Researcher: The target is a Hyphomicrobiales protein containing a C-type lysozyme inhibitor domain, and the binder is an antibody Fv.

Target sequence: MEQEGKFLGLLNGALIWKADGRSILLSNGTESVLRLTPPTQEADVTIRVPGAESVDRQTVRYTCGDKTVDAEYINAGPVSIARLTIGDDFVVAANVLSGSGAKYAGGRYIWWAKGNEAMLYDLYRGTDADGIACVPAP

Starting design: VH: QVQLQESGPGLVAPSQSLSITCTVSGFSLTGSITNWVRQPPGKGLEWLGMIWDGGTIYYNSALKSRLSISKDNSKSQVFLKMNSLHTDDTARYYCARDSIFDSIYWGQGTTLTVSS VL: DIVLTQSPASLSASVGETVTITCRASGNVNRGLAWYQQKQGKSPQLLVYYAYALQDGVPSRFSGSGSGTQYSLKINSLQPDDFGSYYCQHLFSSPDTFGGGTKLEIK

Where is the site?

Modeller: It spans strands bearing Lys103, Trp112, Lys114, Glu117 and Tyr121, with loops around Ser100 and Asp128. Numbering runs sequentially along each chain. Binder residues carry VH or VL, and the rest are the target's. Every structure here is computed rather than measured, so each effect on binding is a prediction.

Researcher: VH Thr56, in CDR-H2, hydrogen-bonds to Glu117 and rests against it. What verdict would you give Thr56 to Ile?

Modeller: Favourable; predicted binding goes up, and this becomes the best design so far. Isoleucine gives up the hydrogen bond but touches both Glu117 and Ala133, while VH Asp98 gains a salt bridge to Lys103. Broader nonpolar contact probably outweighs the lost hydroxyl.

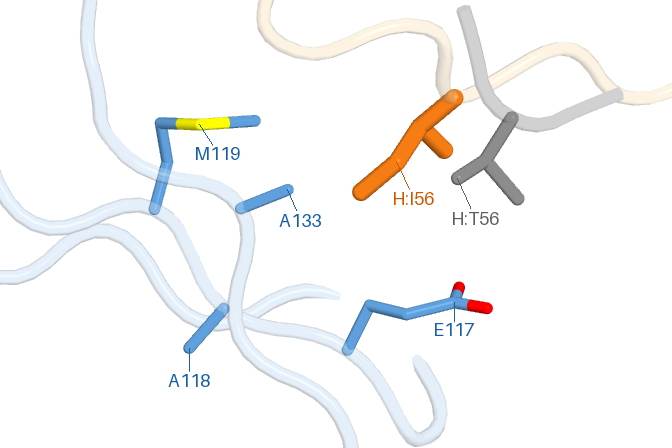
VH Thr56 to Ile beside Glu117 and Ala133, with the old side chain gray, the new one orange and target residues blue. These views use one predicted model apiece and draw its polar contacts as dashes; some don't hold up in repeat predictions, and the text doesn't count them.

Researcher: VH Ser99, in CDR-H3, hydrogen-bonds to Lys103 through its backbone. Judge Ser99 to Glu: does binding drop?

Modeller: No, it is predicted to hold steady, so serine stays. Glutamate keeps the backbone bond but forms no salt bridge, which suggests the main chain does the work here.

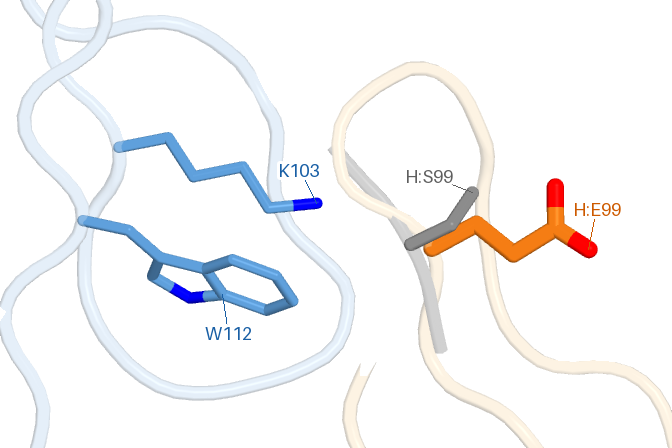
VH Ser99 to Glu, with Lys103 and Trp112.

Researcher: VH Thr30, in CDR-H1, bonds to the Asp128 backbone and lies against Asp130. Describe the predicted consequence of Thr30 to Ser.

Modeller: Improvement. Serine keeps those contacts, touches Ala129 and adds a hydrogen bond to Asp130. VH Ser28, VH Asp53 and VH Asn73 also gain contacts with that acidic loop. Dropping the methyl may let the loop settle closer, and the edit is carried forward.

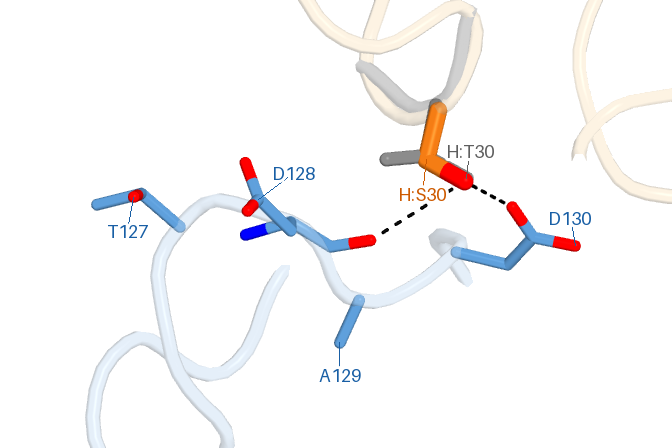
VH Thr30 to Ser, with Asp128, Ala129 and Asp130.

Researcher: Next door, VH Gly31 and VH Ser32 only graze Trp112 and Tyr121. Does Gly31 to Asp, together with Ser32 to Val, disrupt association?

Modeller: Yes, modelled association weakens, and both are discarded. The aspartate sits near Asp130, the valine hardly reaches Trp112, and VH Ser30 loses its bond to Asp128. Repulsion between the acids is plausible, though the pair leaves the blame uncertain.

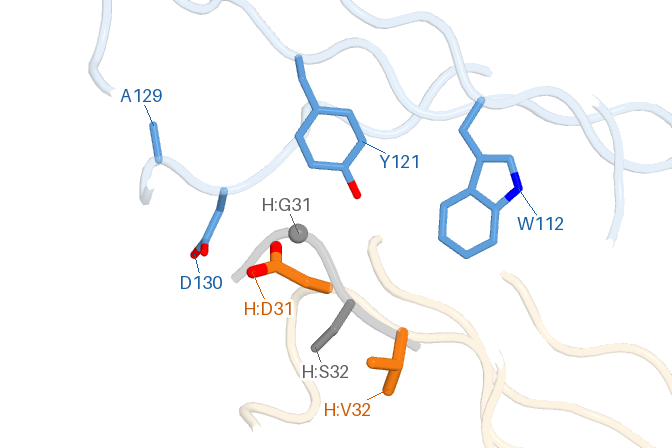
VH Gly31 to Asp and Ser32 to Val, with Trp112, Tyr121 and Asp130.

Researcher: VH Phe101, in CDR-H3, leans on Thr127. What is your verdict on Phe101 to Tyr?

Modeller: Neutral; predicted binding is flat, and the edit is set aside. The ring still meets Thr127, and in this candidate the added hydroxyl finds no partner on the target.

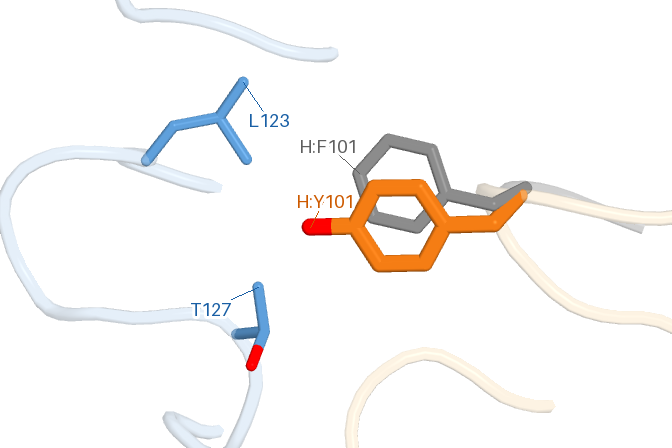
VH Phe101 to Tyr, with Leu123 and Thr127.

Researcher: VL Phe92, in CDR-L3, shares a backbone hydrogen bond with Gly115. Does binding fall with Phe92 to Tyr?

Modeller: No, it is expected to hold, and phenylalanine remains. Either ring supports the same main-chain bond, so the hydroxyl appears to add nothing.

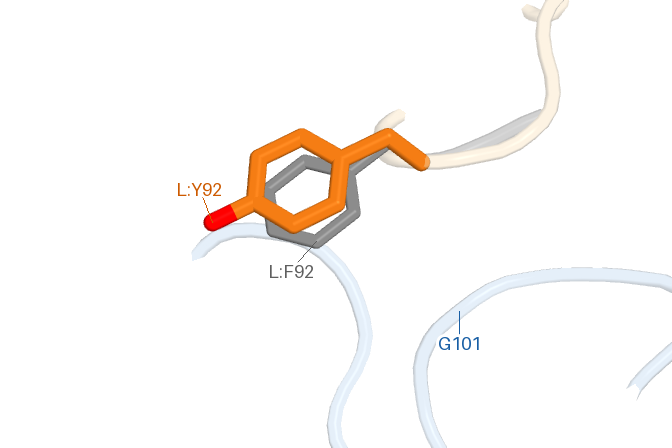
VL Phe92 to Tyr, with Gly101.

Researcher: VH Tyr58, in CDR-H2, touches and hydrogen-bonds to Glu117, while VL Ser94, in CDR-L3, brushes Lys114. What is predicted for VH Tyr58 to His with VL Ser94 to Pro?

Modeller: Improvement. Histidine preserves the Glu117 bond with a smaller ring, and proline nestles against Lys114. That lysine also gains contact with VH Ile33 and VH Met50, plus a bond to the VL Leu91 backbone. Enclosing its long side chain probably helps, although neither edit can take the credit alone. Both join the best design so far.

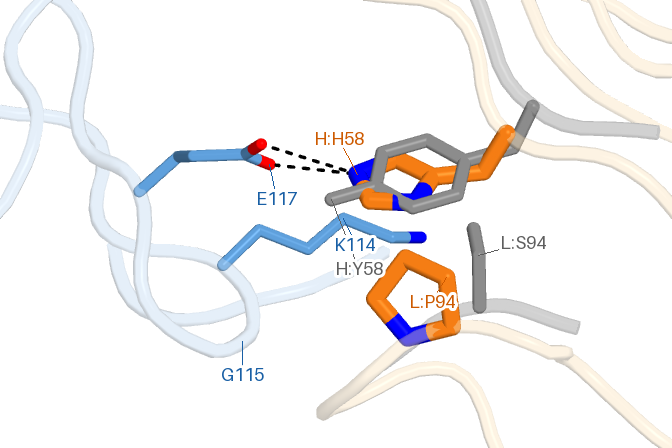
VH Tyr58 to His and VL Ser94 to Pro, with Lys114 and Glu117.

Researcher: Its neighbour VL Ser93 scarcely reaches Gly115. Does Ser93 to Ala disrupt association?

Modeller: No, predicted association is essentially unaffected, so serine is retained. Alanine only skims Lys114 and Gly115, suggesting that this position contributes little directly.

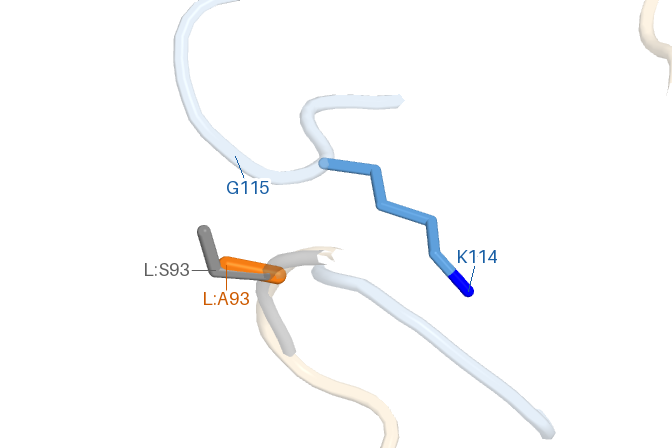
VL Ser93 to Ala, with Lys114 and Gly115.

Researcher: VH Trp52, in CDR-H2, lies against Trp112, Lys114, Ala118 and Met119, and hydrogen-bonds to Tyr121. What verdict does Trp52 to Phe get?

Modeller: Unfavourable; computed binding goes down, and tryptophan stays. Of those partners, phenylalanine keeps only Met119. Its smaller ring probably cannot span the patch, and it lacks the indole NH that can donate a hydrogen bond.

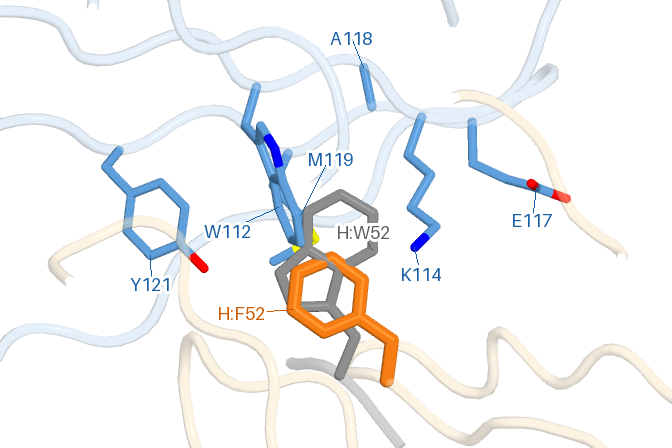
VH Trp52 to Phe, with Trp112, Lys114, Met119 and Tyr121.

Researcher: VH Ile33, in CDR-H1, contacts Trp112 and Lys114. VL Tyr50, in CDR-L2, bonds to Asn95 and rests on Leu97. Judge VH Ile33 to Met with VL Tyr50 to Val: does binding drop?

Modeller: No, it stays about level in the prediction, and neither is adopted. Methionine keeps both partners, whereas valine loses the bond and is only just within reach of Leu97. The tyrosine may be dispensable, or gains elsewhere, such as VH Ile100 meeting Ile110, may mask its loss.

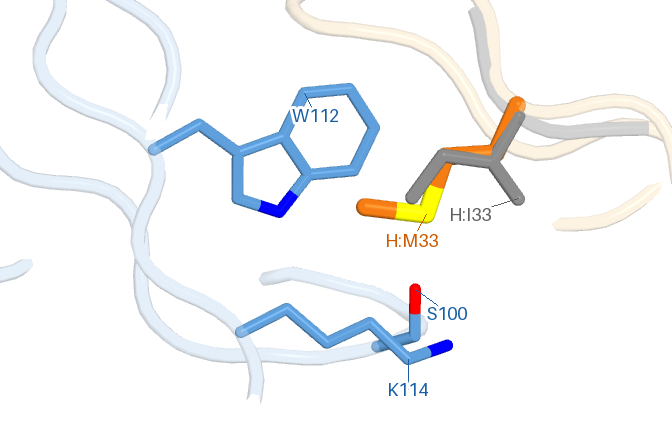
VH Ile33 to Met, with Trp112 and Lys114.

Researcher: VH Ser32 now grazes Tyr121, and VL Ala53, in CDR-L2, touches Leu97. What is the predicted consequence of VH Ser32 to Gly with VL Ala53 to Ile?

Modeller: None to speak of, so both originals remain. Glycine is just as peripheral, and isoleucine reaches the same leucine that alanine did. The extra bulk apparently finds nothing new to cover.

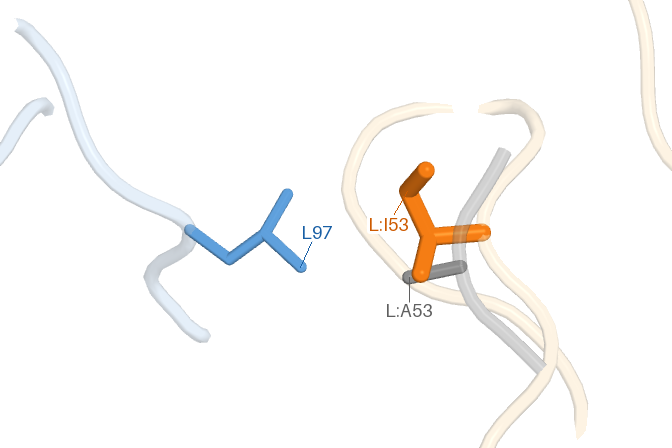
VL Ala53 to Ile, with Leu97.

Researcher: VH Asp53, in CDR-H2, bonds to Tyr121 and the Gly131 backbone, touches Met119, and sits against the like-charged Asp130. Does Asp53 to Trp disrupt association?

Modeller: Yes, predicted association is severely disrupted, and the edit is rejected. Tryptophan spreads over Trp112, Glu117, Ala118, Met119 and Ala133, but both hydrogen bonds vanish, and VH Ser28 and VH Ser30 lose contacts with the acidic loop. The bulky ring probably unsettles the surrounding fit, costing more than removing the charge could repay.

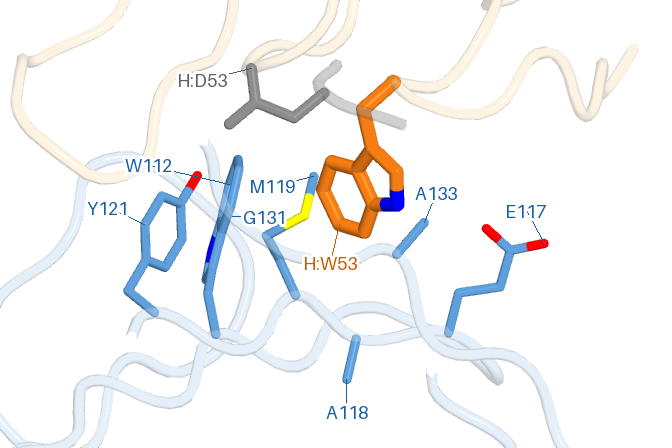
VH Asp53 to Trp, with Trp112, Met119, Tyr121 and Gly131.

Researcher: VH Ile56 touches Glu117 and Ala133. VH Asp98, in CDR-H3, has its Lys103 salt bridge, bonds to Ser100, and contacts Gly99 and Trp112. What is your verdict on Ile56 to Asn with Asp98 to His?

Modeller: Strongly unfavourable; modelled binding falls sharply, and neither is kept. Asparagine makes only glancing contact, while histidine merely rests on Ser100, without the salt bridge or hydrogen bonds. Losing the charge pair and losing nonpolar contact could both matter, and this candidate cannot separate them.

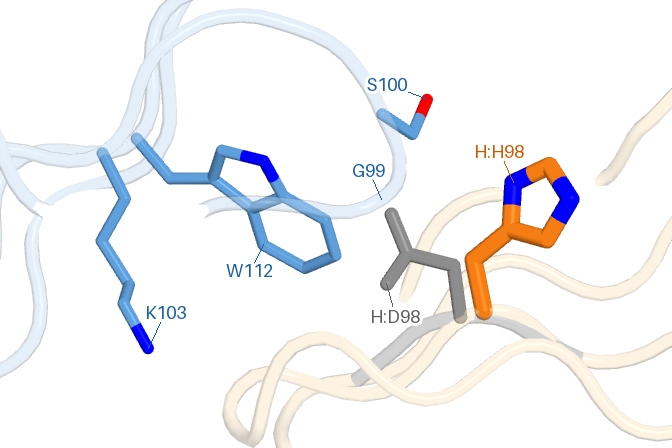
VH Asp98 to His, with Gly99, Ser100, Lys103 and Trp112.

Researcher: VH Gly31 lightly brushes Trp112, Tyr121 and Ala129, and VH Phe101 leans on Thr127. Judge Gly31 to Ile with Phe101 to Tyr: does binding drop?

Modeller: No, it is predicted to climb, and both are kept. Isoleucine lies against Asp128, and the tyrosine now bonds to the Thr127 backbone, although the bonds from VH Ser30 to Asp130 and VH Asp53 to Tyr121 disappear. Tyrosine alone was neutral in an earlier background, so the gain may come from isoleucine or from the combination. Unlike aspartate, isoleucine reaches the acidic loop without adding charge.

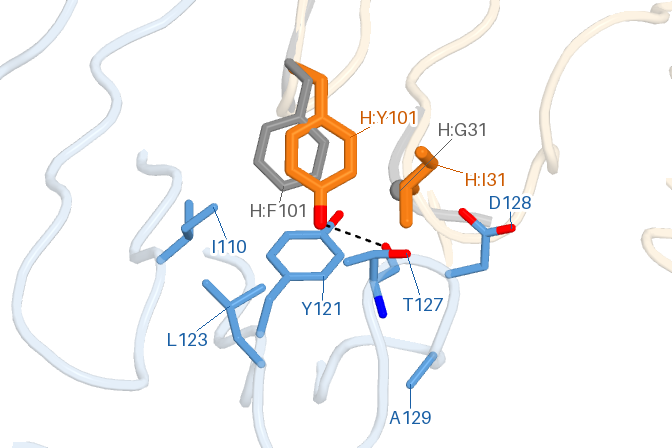
VH Gly31 to Ile and Phe101 to Tyr, with Thr127, Asp128 and Ala129.

Researcher: Which design is best overall?

Modeller: That one, with VH Ser30, Ile31, Ile56, His58 and Tyr101, plus VL Pro94. It is predicted to bind far better than the start, with a confidently modelled interface.

Final design: VH: QVQLQESGPGLVAPSQSLSITCTVSGFSLSISITNWVRQPPGKGLEWLGMIWDGGIIHYNSALKSRLSISKDNSKSQVFLKMNSLHTDDTARYYCARDSIYDSIYWGQGTTLTVSS VL: DIVLTQSPASLSASVGETVTITCRASGNVNRGLAWYQQKQGKSPQLLVYYAYALQDGVPSRFSGSGSGTQYSLKINSLQPDDFGSYYCQHLFSPPDTFGGGTKLEIK

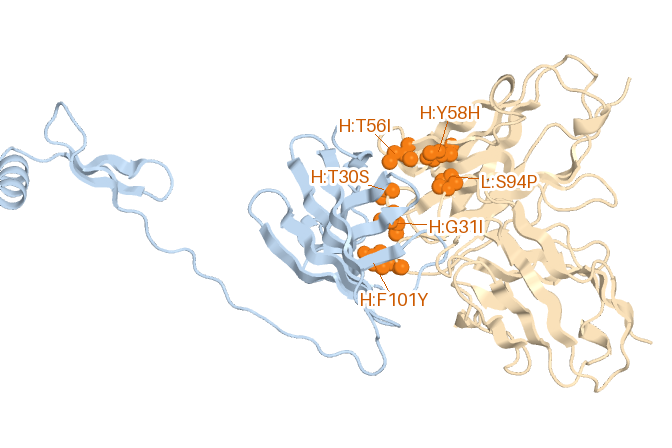
The final complex, with the target pale blue, the binder pale orange and side chains that differ from the start as orange spheres.

Researcher: What does this target want from a binder?

Modeller: The predictions favour nonpolar cover around Trp112, from tryptophan at VH 52 and aliphatic side chains at VH 33 and VH 100, with isoleucine at VH 56 reaching Ala133. The best design pairs Lys103 with VH Asp98 and Lys114 with VL Asp96, flanks Lys114 with VL Pro94, and offers Glu117 a hydrogen bond from VH His58. Along the acidic loop, the predictions favour a small hydroxyl at VH 30 and, less certainly, isoleucine at VH 31 together with tyrosine at VH 101.

They argue against shrinking VH Trp52 or putting a bulky ring at VH 53. On the evidence of paired edits, they also discourage adding an acid at VH 31, or giving up the VH 98 charge along with the VH 56 packing. The edits at VH 99, VL 92 and VL 93, where contact is through the backbone or slight, offer little predicted gain.